Engineer: What surface does the binder cover? The target is a head decoration protein from Gammaproteobacteria: MPVLEEGKNLNDVLLYEGPNAISRSNIALNETELGTVVNSAGNKVKVDGTETPAGIVVGKDMVVDYHCIVSKKNLVWPATMSQQNIDTTLSKLSTMGIKAR

The starting antibody Fv is: VH: EVQLQESGPSLVKPSQTLSLTCSVTGDPSSIKILSWIRKFPGNKLEYMGYIHKNGNTYYHPSLKSRISITRDTSKNQYYLQLNSVTTEDTATYYCARDRPEYWGQGTSVTVSS VL: DIVLTQSPATLSVTPGDSVSLSCRASQSVHHFFHWYQQKSHESPRLLIKYASFLESGIPSRFSGSGSGTDFTLSINSVETEDFGMYFCQQSFTPLTTFGGGTKLEIK

This is the structural model for those sequences.
């Protein structure tokens, strides 16, 4: 019987968030896995690195998009996304005030 | 594009209440927090407080007994009240959105008899 | 409160000089640190956000560096429109605080 891999908890993804929920926004999401980097449609960002992400999934219909620190290794990307395009997208997150560490 | 414009009296007498308005044009729904910041003579900046999109407020501890930050979403306006002013409240007052801040034009207020 | 100490208080330069402005925080603010320019009779203008990211519309001669407690704003080849006040800010805590400013003036 395979043991299901334990999913991440929120503290694995969100290392720091601003007070009074200033880091969070509600958006409609098609993704449920914590740490998924999403676009404004609630889907994973495109693999070509051209999108500015809308945020990172932290709950049901909830992202962080502002004033936070997240775990780089616990972010979820499209399976075929190149490391170069991931790095480009990480840079865009940094300009939004989302530091991946 | 969001634009911020402060308005209110330029002269207030000691012991009175200073009341300022921040009028927002463009896309006011994009604002996560609206802050009031003042600049004293001598170029010292002091953060006074904010109101968050969810309605929660934060006030500078030295001001919280006499400050109120409120809003009227139907008018796209935000308000600062500062009670019991003294000459030491003489400053240029700014409203600003989000963090890091994008500032309004500022309005100069003198507290004098 | 997190105290930000800017140095020098005044920096006198000739256009074309390259300069660095320093700001030190009394405790770590990570990357939640920003630089503003304020010219006479104007509102503060955001230059650098999150320590190192140049705000849209700001000339590329401006750059920022640092993290934690020690931050630097650099201006490569100062132009005449660059003279004025420069403020640092930390936004890590709910009570955001500002440095005392550095005046950049013509020598």

Analyst: It covers a patch of strands, loops and helix: target Tyr16 to Ser25, Asp65 to Ile69, and Ser94 to Lys99. Numbering is sequential along each chain; binder residues carry VH or VL, and the rest are the target's. All structures and binding changes here are computed, not measured.

Engineer: How does arginine in place of VH Lys32 compare with the starting design?

Analyst: It is predicted to outperform it and becomes the parent sequence. This CDR-H1 position keeps its Asp65 salt bridge, Tyr66 packing and hydrogen bonds to Ser25 and the Ile22 backbone. Its Arg24 backbone bond goes, as does VL Lys49's hold on Thr95, so the contacts don't explain the gain.

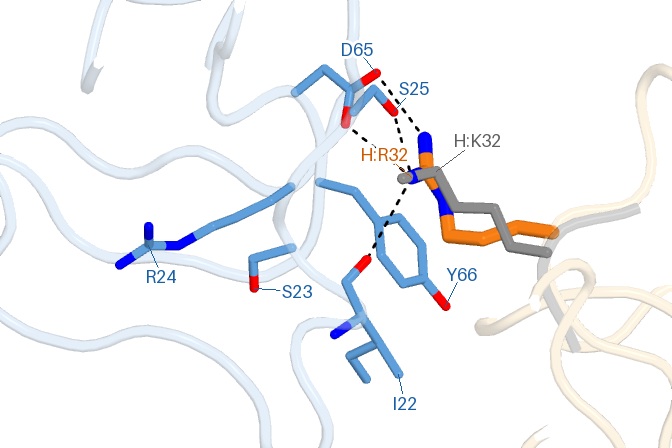
Arginine (new, orange) in place of VH Lys32 (old, gray), with target residues including Ile22, Ser25 and Asp65 in blue. These views use one predicted model apiece and draw its polar contacts as dashes; the text counts only contacts that most of the models share.

Engineer: Is arginine in place of VL Phe32 stronger, weaker or unchanged?

Analyst: Far weaker, by prediction, with no reliable pose. This CDR-L1 ring lies against Tyr16, His67, Cys68 and Ile69, a largely nonpolar patch that probably resists burying a charge.

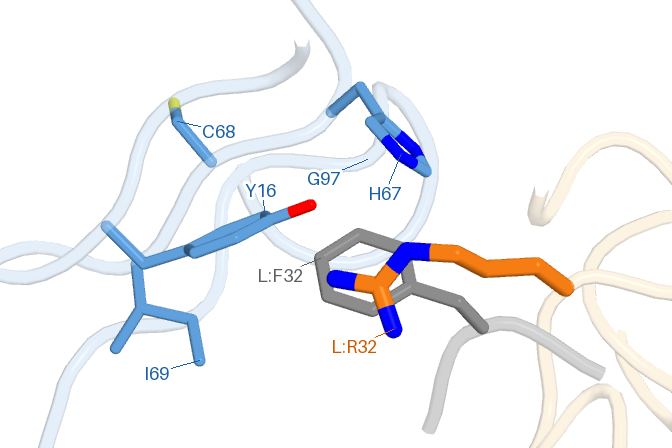
Arginine in place of VL Phe32, near Tyr16, His67 and Ile69.

Engineer: Would leucine in place of VH His52, with serine in place of VL His30, improve the binder?

Analyst: Probably, yes, the predictions say, and both enter the parent sequence. In CDR-H2, packing shifts from Ile22 to Asn20. VL Ser30, like the histidine, only grazes the target, while VL His31 gains a hydrogen bond to the Gly97 backbone. Neither mutation can be credited alone.

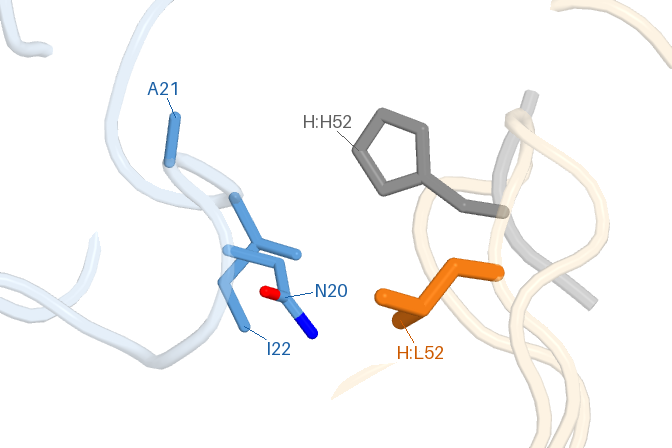
Leucine in place of VH His52, near Asn20 and Ile22.

Engineer: How does leucine in place of VL Lys49 compare?

Analyst: Its predicted affinity falls far short, and its placement is uncertain. This framework lysine only brushes Thr95 in the parent sequence, too little contact to explain the loss.

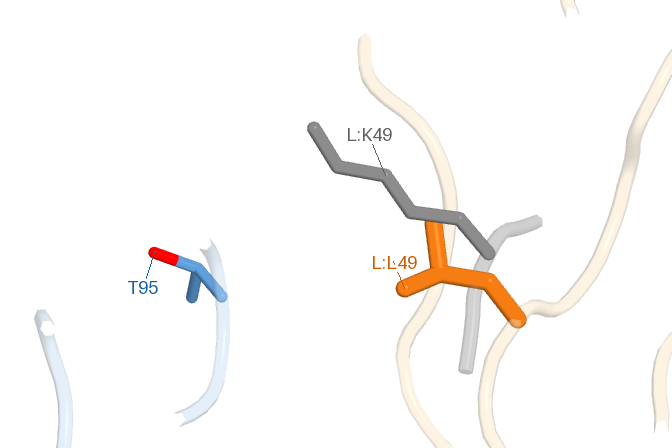
Leucine in place of VL Lys49, near Thr95.

Engineer: Classify glutamine in place of VH Arg99 with threonine in place of VL His31.

Analyst: A weaker binder, as modelled. In CDR-H3, glutamine preserves the backbone hydrogen bond to Tyr66. Threonine loses histidine's bond and packing at Gly97 and merely skims Lys99. That may be the cost, though the mutations aren't separated.

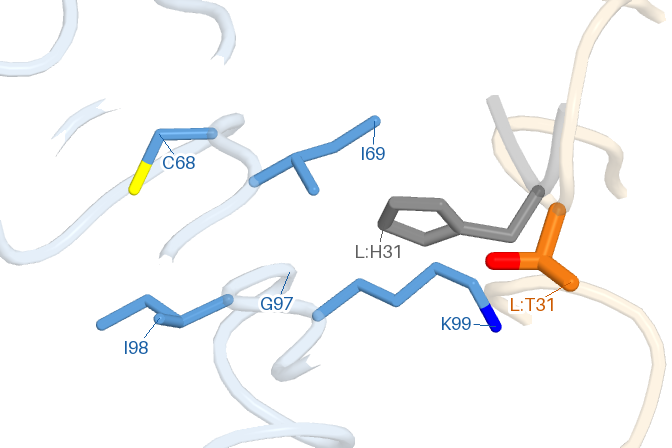
Threonine in place of VL His31, near Gly97 and Lys99.

Engineer: Would lysine in place of VH Arg32 help?

Analyst: Probably not; the prediction looks worse. The Asp65, Ser25 and Tyr66 contacts survive, but the Ile22 backbone bond goes, as does VL His31's bond to Gly97. Lysine does reach Ile22 in the starting design, so arginine's advantage may lie in its broader charged group rather than one bond.

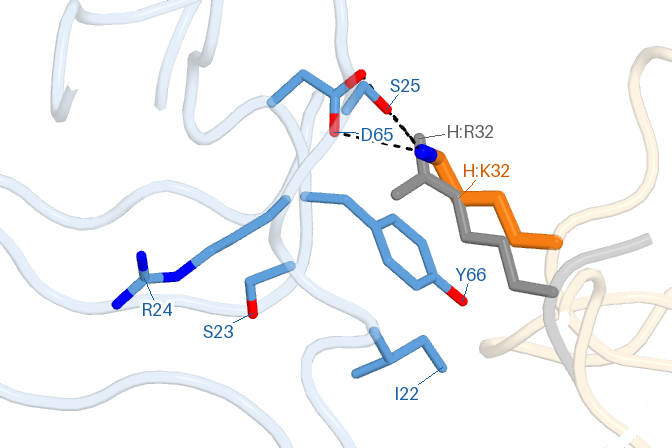
Lysine in place of VH Arg32, near Ile22, Ser25 and Asp65.

Engineer: How does tryptophan in place of VH Leu52 fare?

Analyst: It is predicted to trail the parent sequence. The ring adds Ile22 to leucine's Asn20 contact, and VL Tyr50 gains Thr95, but VL His31 loses its Gly97 bond. The bulk may shift the fit.

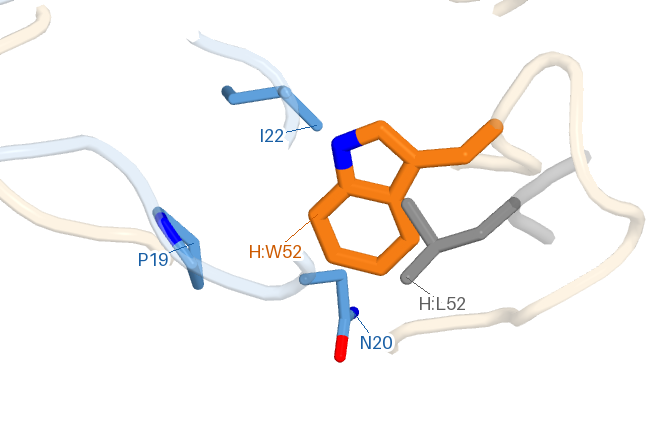
Tryptophan in place of VH Leu52, near Asn20 and Ile22.

Engineer: Stronger, weaker or unchanged: isoleucine in place of VH Arg32, histidine in place of VL Phe32 and leucine in place of VL Tyr50?

Analyst: Predicted far weaker, without a dependable pose. Isoleucine cannot pair with Asp65, and histidine makes the ring against Ile69 more polar. Leucine lacks the CDR-L2 tyrosine's hydrogen bond donor for His67 and its flat face for Met96 and Gly97. Any of these could contribute.

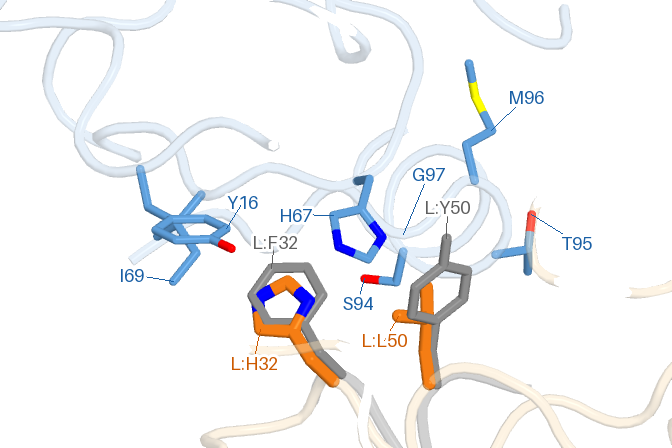
Histidine in place of VL Phe32 and leucine in place of VL Tyr50, overlaid on the parent pose near His67, Ile69 and Met96.

Engineer: Would glutamate in place of VH Leu52, valine in place of VL Lys49 and histidine in place of VL Tyr50 help?

Analyst: Probably not; the prediction is much worse, and no convincing pose emerges. The variant puts a charge beside Asn20, shrinks the ring against Met96 and removes the lysine near Thr95. Their effects can't be untangled.

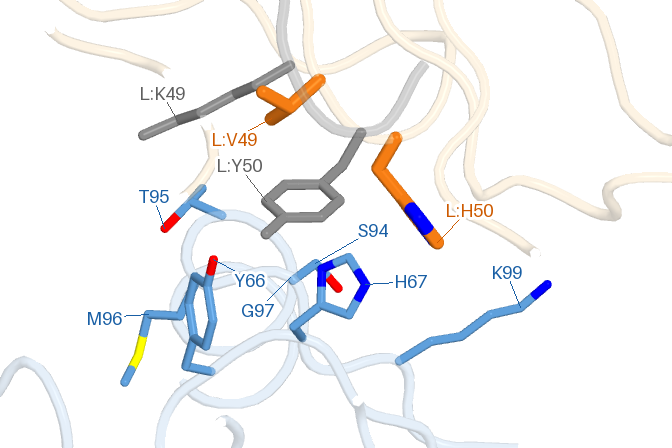
Valine in place of VL Lys49 and histidine in place of VL Tyr50, overlaid on the parent pose near Thr95, Met96 and Gly97.

Engineer: How does serine in place of VL Lys49 compare?

Analyst: Its computed affinity is far lower. Serine makes no consistent target contact, and the bonds from VH Arg32 to Ser25 and VL His31 to Gly97 disappear. Since leucine also does badly, lysine may support the interface indirectly.

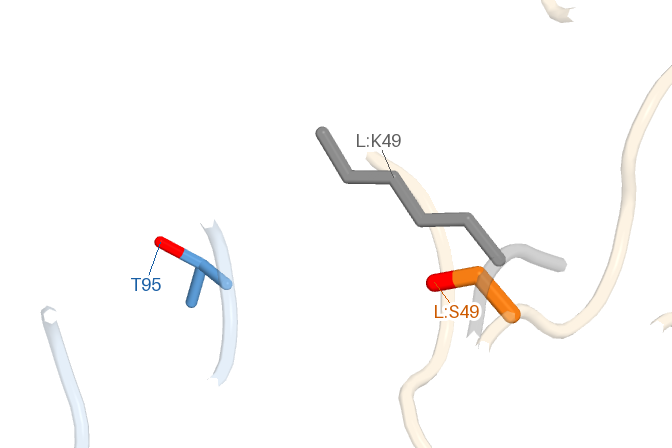
Serine in place of VL Lys49, near Thr95.

Engineer: Which category fits glycine in place of VL Phe92?

Analyst: Weaker, by prediction. This CDR-L3 position keeps its backbone hydrogen bond to Tyr16 but no longer packs against it, suggesting that the side chain matters too.

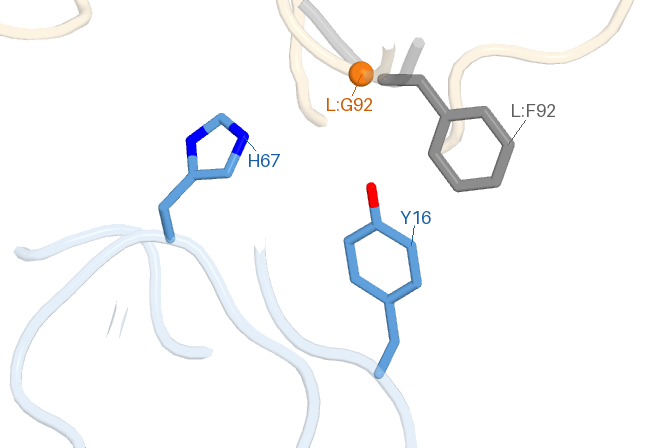
Glycine in place of VL Phe92, near Tyr16 and His67.

Engineer: Would glutamate in place of VH Tyr50 be an improvement?

Analyst: Probably not; modelled binding looks worse. The tyrosine only grazes Pro19, and glutamate makes no lasting contact. The bonds to Ser25 and Gly97 vanish elsewhere, so the ring may help position its neighbors.

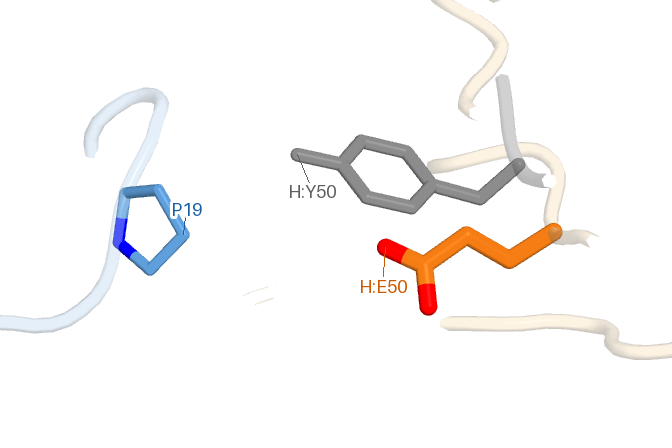
Glutamate in place of VH Tyr50, near Pro19.

Engineer: How does arginine in place of VH Leu52, with valine in place of VL Phe32 and methionine in place of VL Phe92, compare?

Analyst: It is predicted to fall far short, with no trustworthy pose. Arginine brings charge beside Asn20, and both rings against Tyr16 go. Valine may be too small to span Tyr16 to Ile69, but no mutation is isolated.

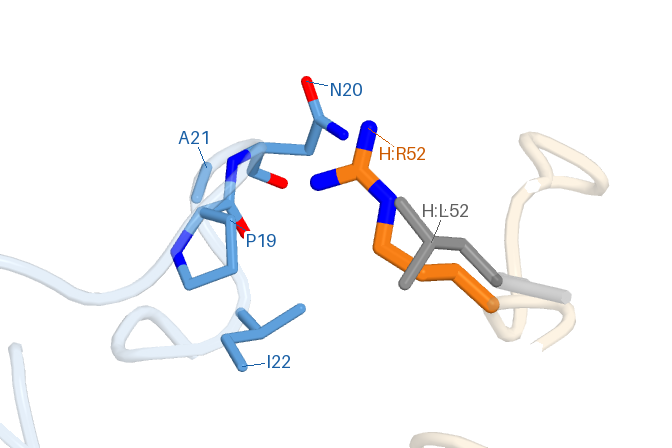
Arginine in place of VH Leu52, overlaid on the parent pose near Asn20 and Ile22.

Engineer: Classify isoleucine in place of VH Arg99 with isoleucine in place of VL Ser91.

Analyst: A far weaker binder, as computed. VH Ile99 packs against Ile22 and His67 but loses the backbone bond to Tyr66. VL Ile91 keeps its backbone bond to His67 and adds packing there. Two branched side chains may crowd His67.

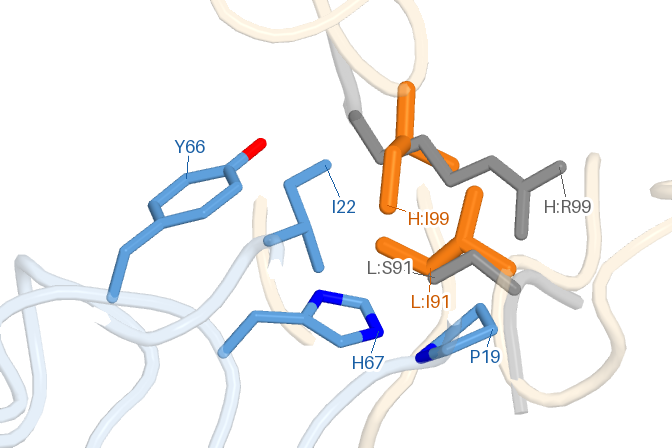
Isoleucines in place of VH Arg99 and VL Ser91, near Ile22, Tyr66 and His67.

Engineer: Would isoleucine in place of VL His31 and tyrosine in place of VL Phe32 help?

Analyst: Probably not; the prediction is much worse. Isoleucine keeps Lys99 but loses Gly97. Tyrosine retains phenylalanine's packing and adds hydrogen bonds to the Cys68 and Gly97 backbones. These may not repay the cost of burying a hydroxyl, or isoleucine may be responsible.

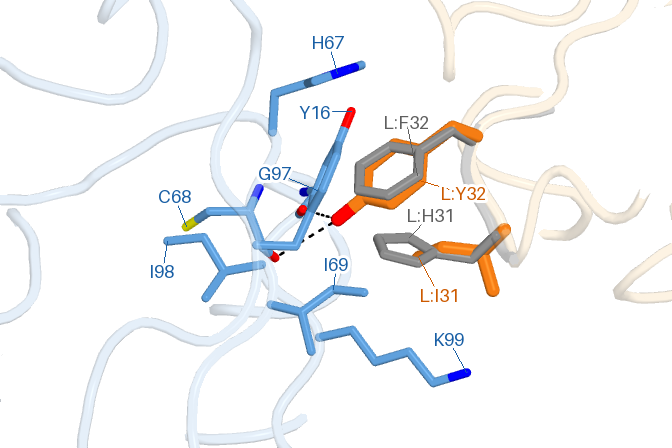
Isoleucine in place of VL His31 and tyrosine in place of VL Phe32, near Cys68, Gly97 and Lys99.

Engineer: How does lysine in place of VH Arg32, with arginine in place of VL Ser91, compare?

Analyst: Its expected affinity is far below the parent sequence's. Lysine keeps only the Asp65 salt bridge. VL Arg91 retains the backbone bond to His67, but VH Arg99's bond to Tyr66 and VL His31's to Gly97 go. Lysine alone costs less, suggesting that VL position 91 has little room.

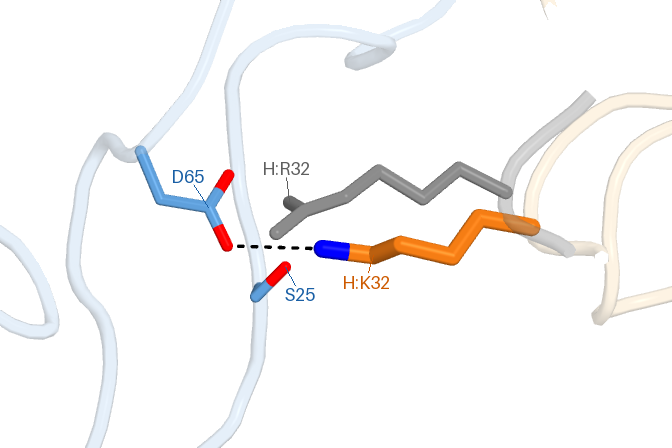
Lysine in place of VH Arg32 near Ser25 and Asp65, with the parent overlaid on the variant's pose.

Engineer: Stronger, weaker or unchanged: phenylalanine in place of VH Arg99, phenylalanine in place of VL His31 and methionine in place of VL Phe92?

Analyst: Stronger, by prediction, and all three carry forward. VH Phe99 adds packing against Ile22 and His67 while keeping the Tyr66 backbone bond. VL Phe31 trades the Gly97 bond for broader packing across Ser94, Gly97, Ile98 and Lys99. VL Met92 preserves both Tyr16 contacts. The added nonpolar contact plausibly helps, though the credit is shared.

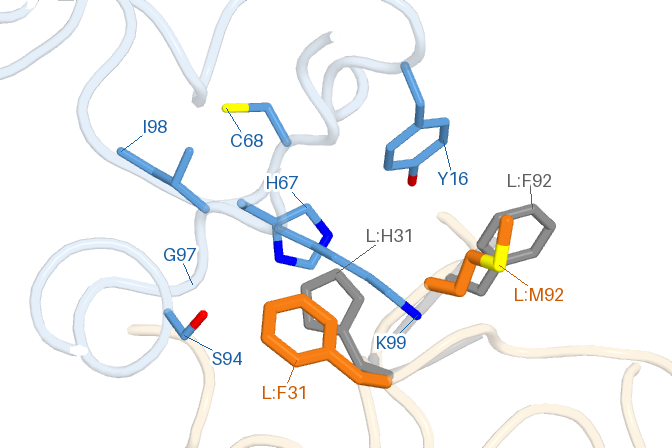
Phenylalanine in place of VL His31 and methionine in place of VL Phe92, near Tyr16, Gly97 and Lys99.

Engineer: Which design is best overall?

Analyst: That variant, with a confidently modelled interface and far better predicted binding than the start. It carries VH Arg32, Leu52 and Phe99, and VL Ser30, Phe31 and Met92: VH: EVQLQESGPSLVKPSQTLSLTCSVTGDPSSIRILSWIRKFPGNKLEYMGYILKNGNTYYHPSLKSRISITRDTSKNQYYLQLNSVTTEDTATYYCARDFPEYWGQGTSVTVSS VL: DIVLTQSPATLSVTPGDSVSLSCRASQSVSFFFHWYQQKSHESPRLLIKYASFLESGIPSRFSGSGSGTDFTLSINSVETEDFGMYFCQQSMTPLTTFGGGTKLEIK

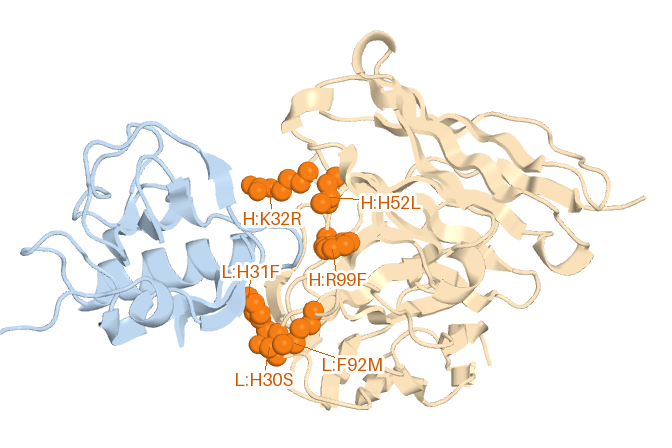
The final complex, target pale blue and binder pale orange, with changed side chains as orange spheres.

Engineer: What does this target want from a binder?

Analyst: The predictions favor one charged anchor, VH Arg32 against Asp65, beside broad nonpolar packing. They favor VL Phe32 across Tyr16 and His67 to Ile69, and VL Tyr50 and Phe53 over Ser94 to Gly97. In combination, they also favor phenylalanines at VH 99 and VL 31, and leucine at VH 52 against Asn20 and Ile22.

Backbone hydrogen bonds to Tyr66, His67 and Tyr16 come from VH 99, VL 91 and VL 92. Serine appears to suit VL 91, while VL 92 seems to need a side chain that packs, such as phenylalanine or methionine. The predictions argue against charge at VL 32, tryptophan at VH 52, probably bulk at VL 91, and replacing VL Lys49 or VH Tyr50 just because they make little contact.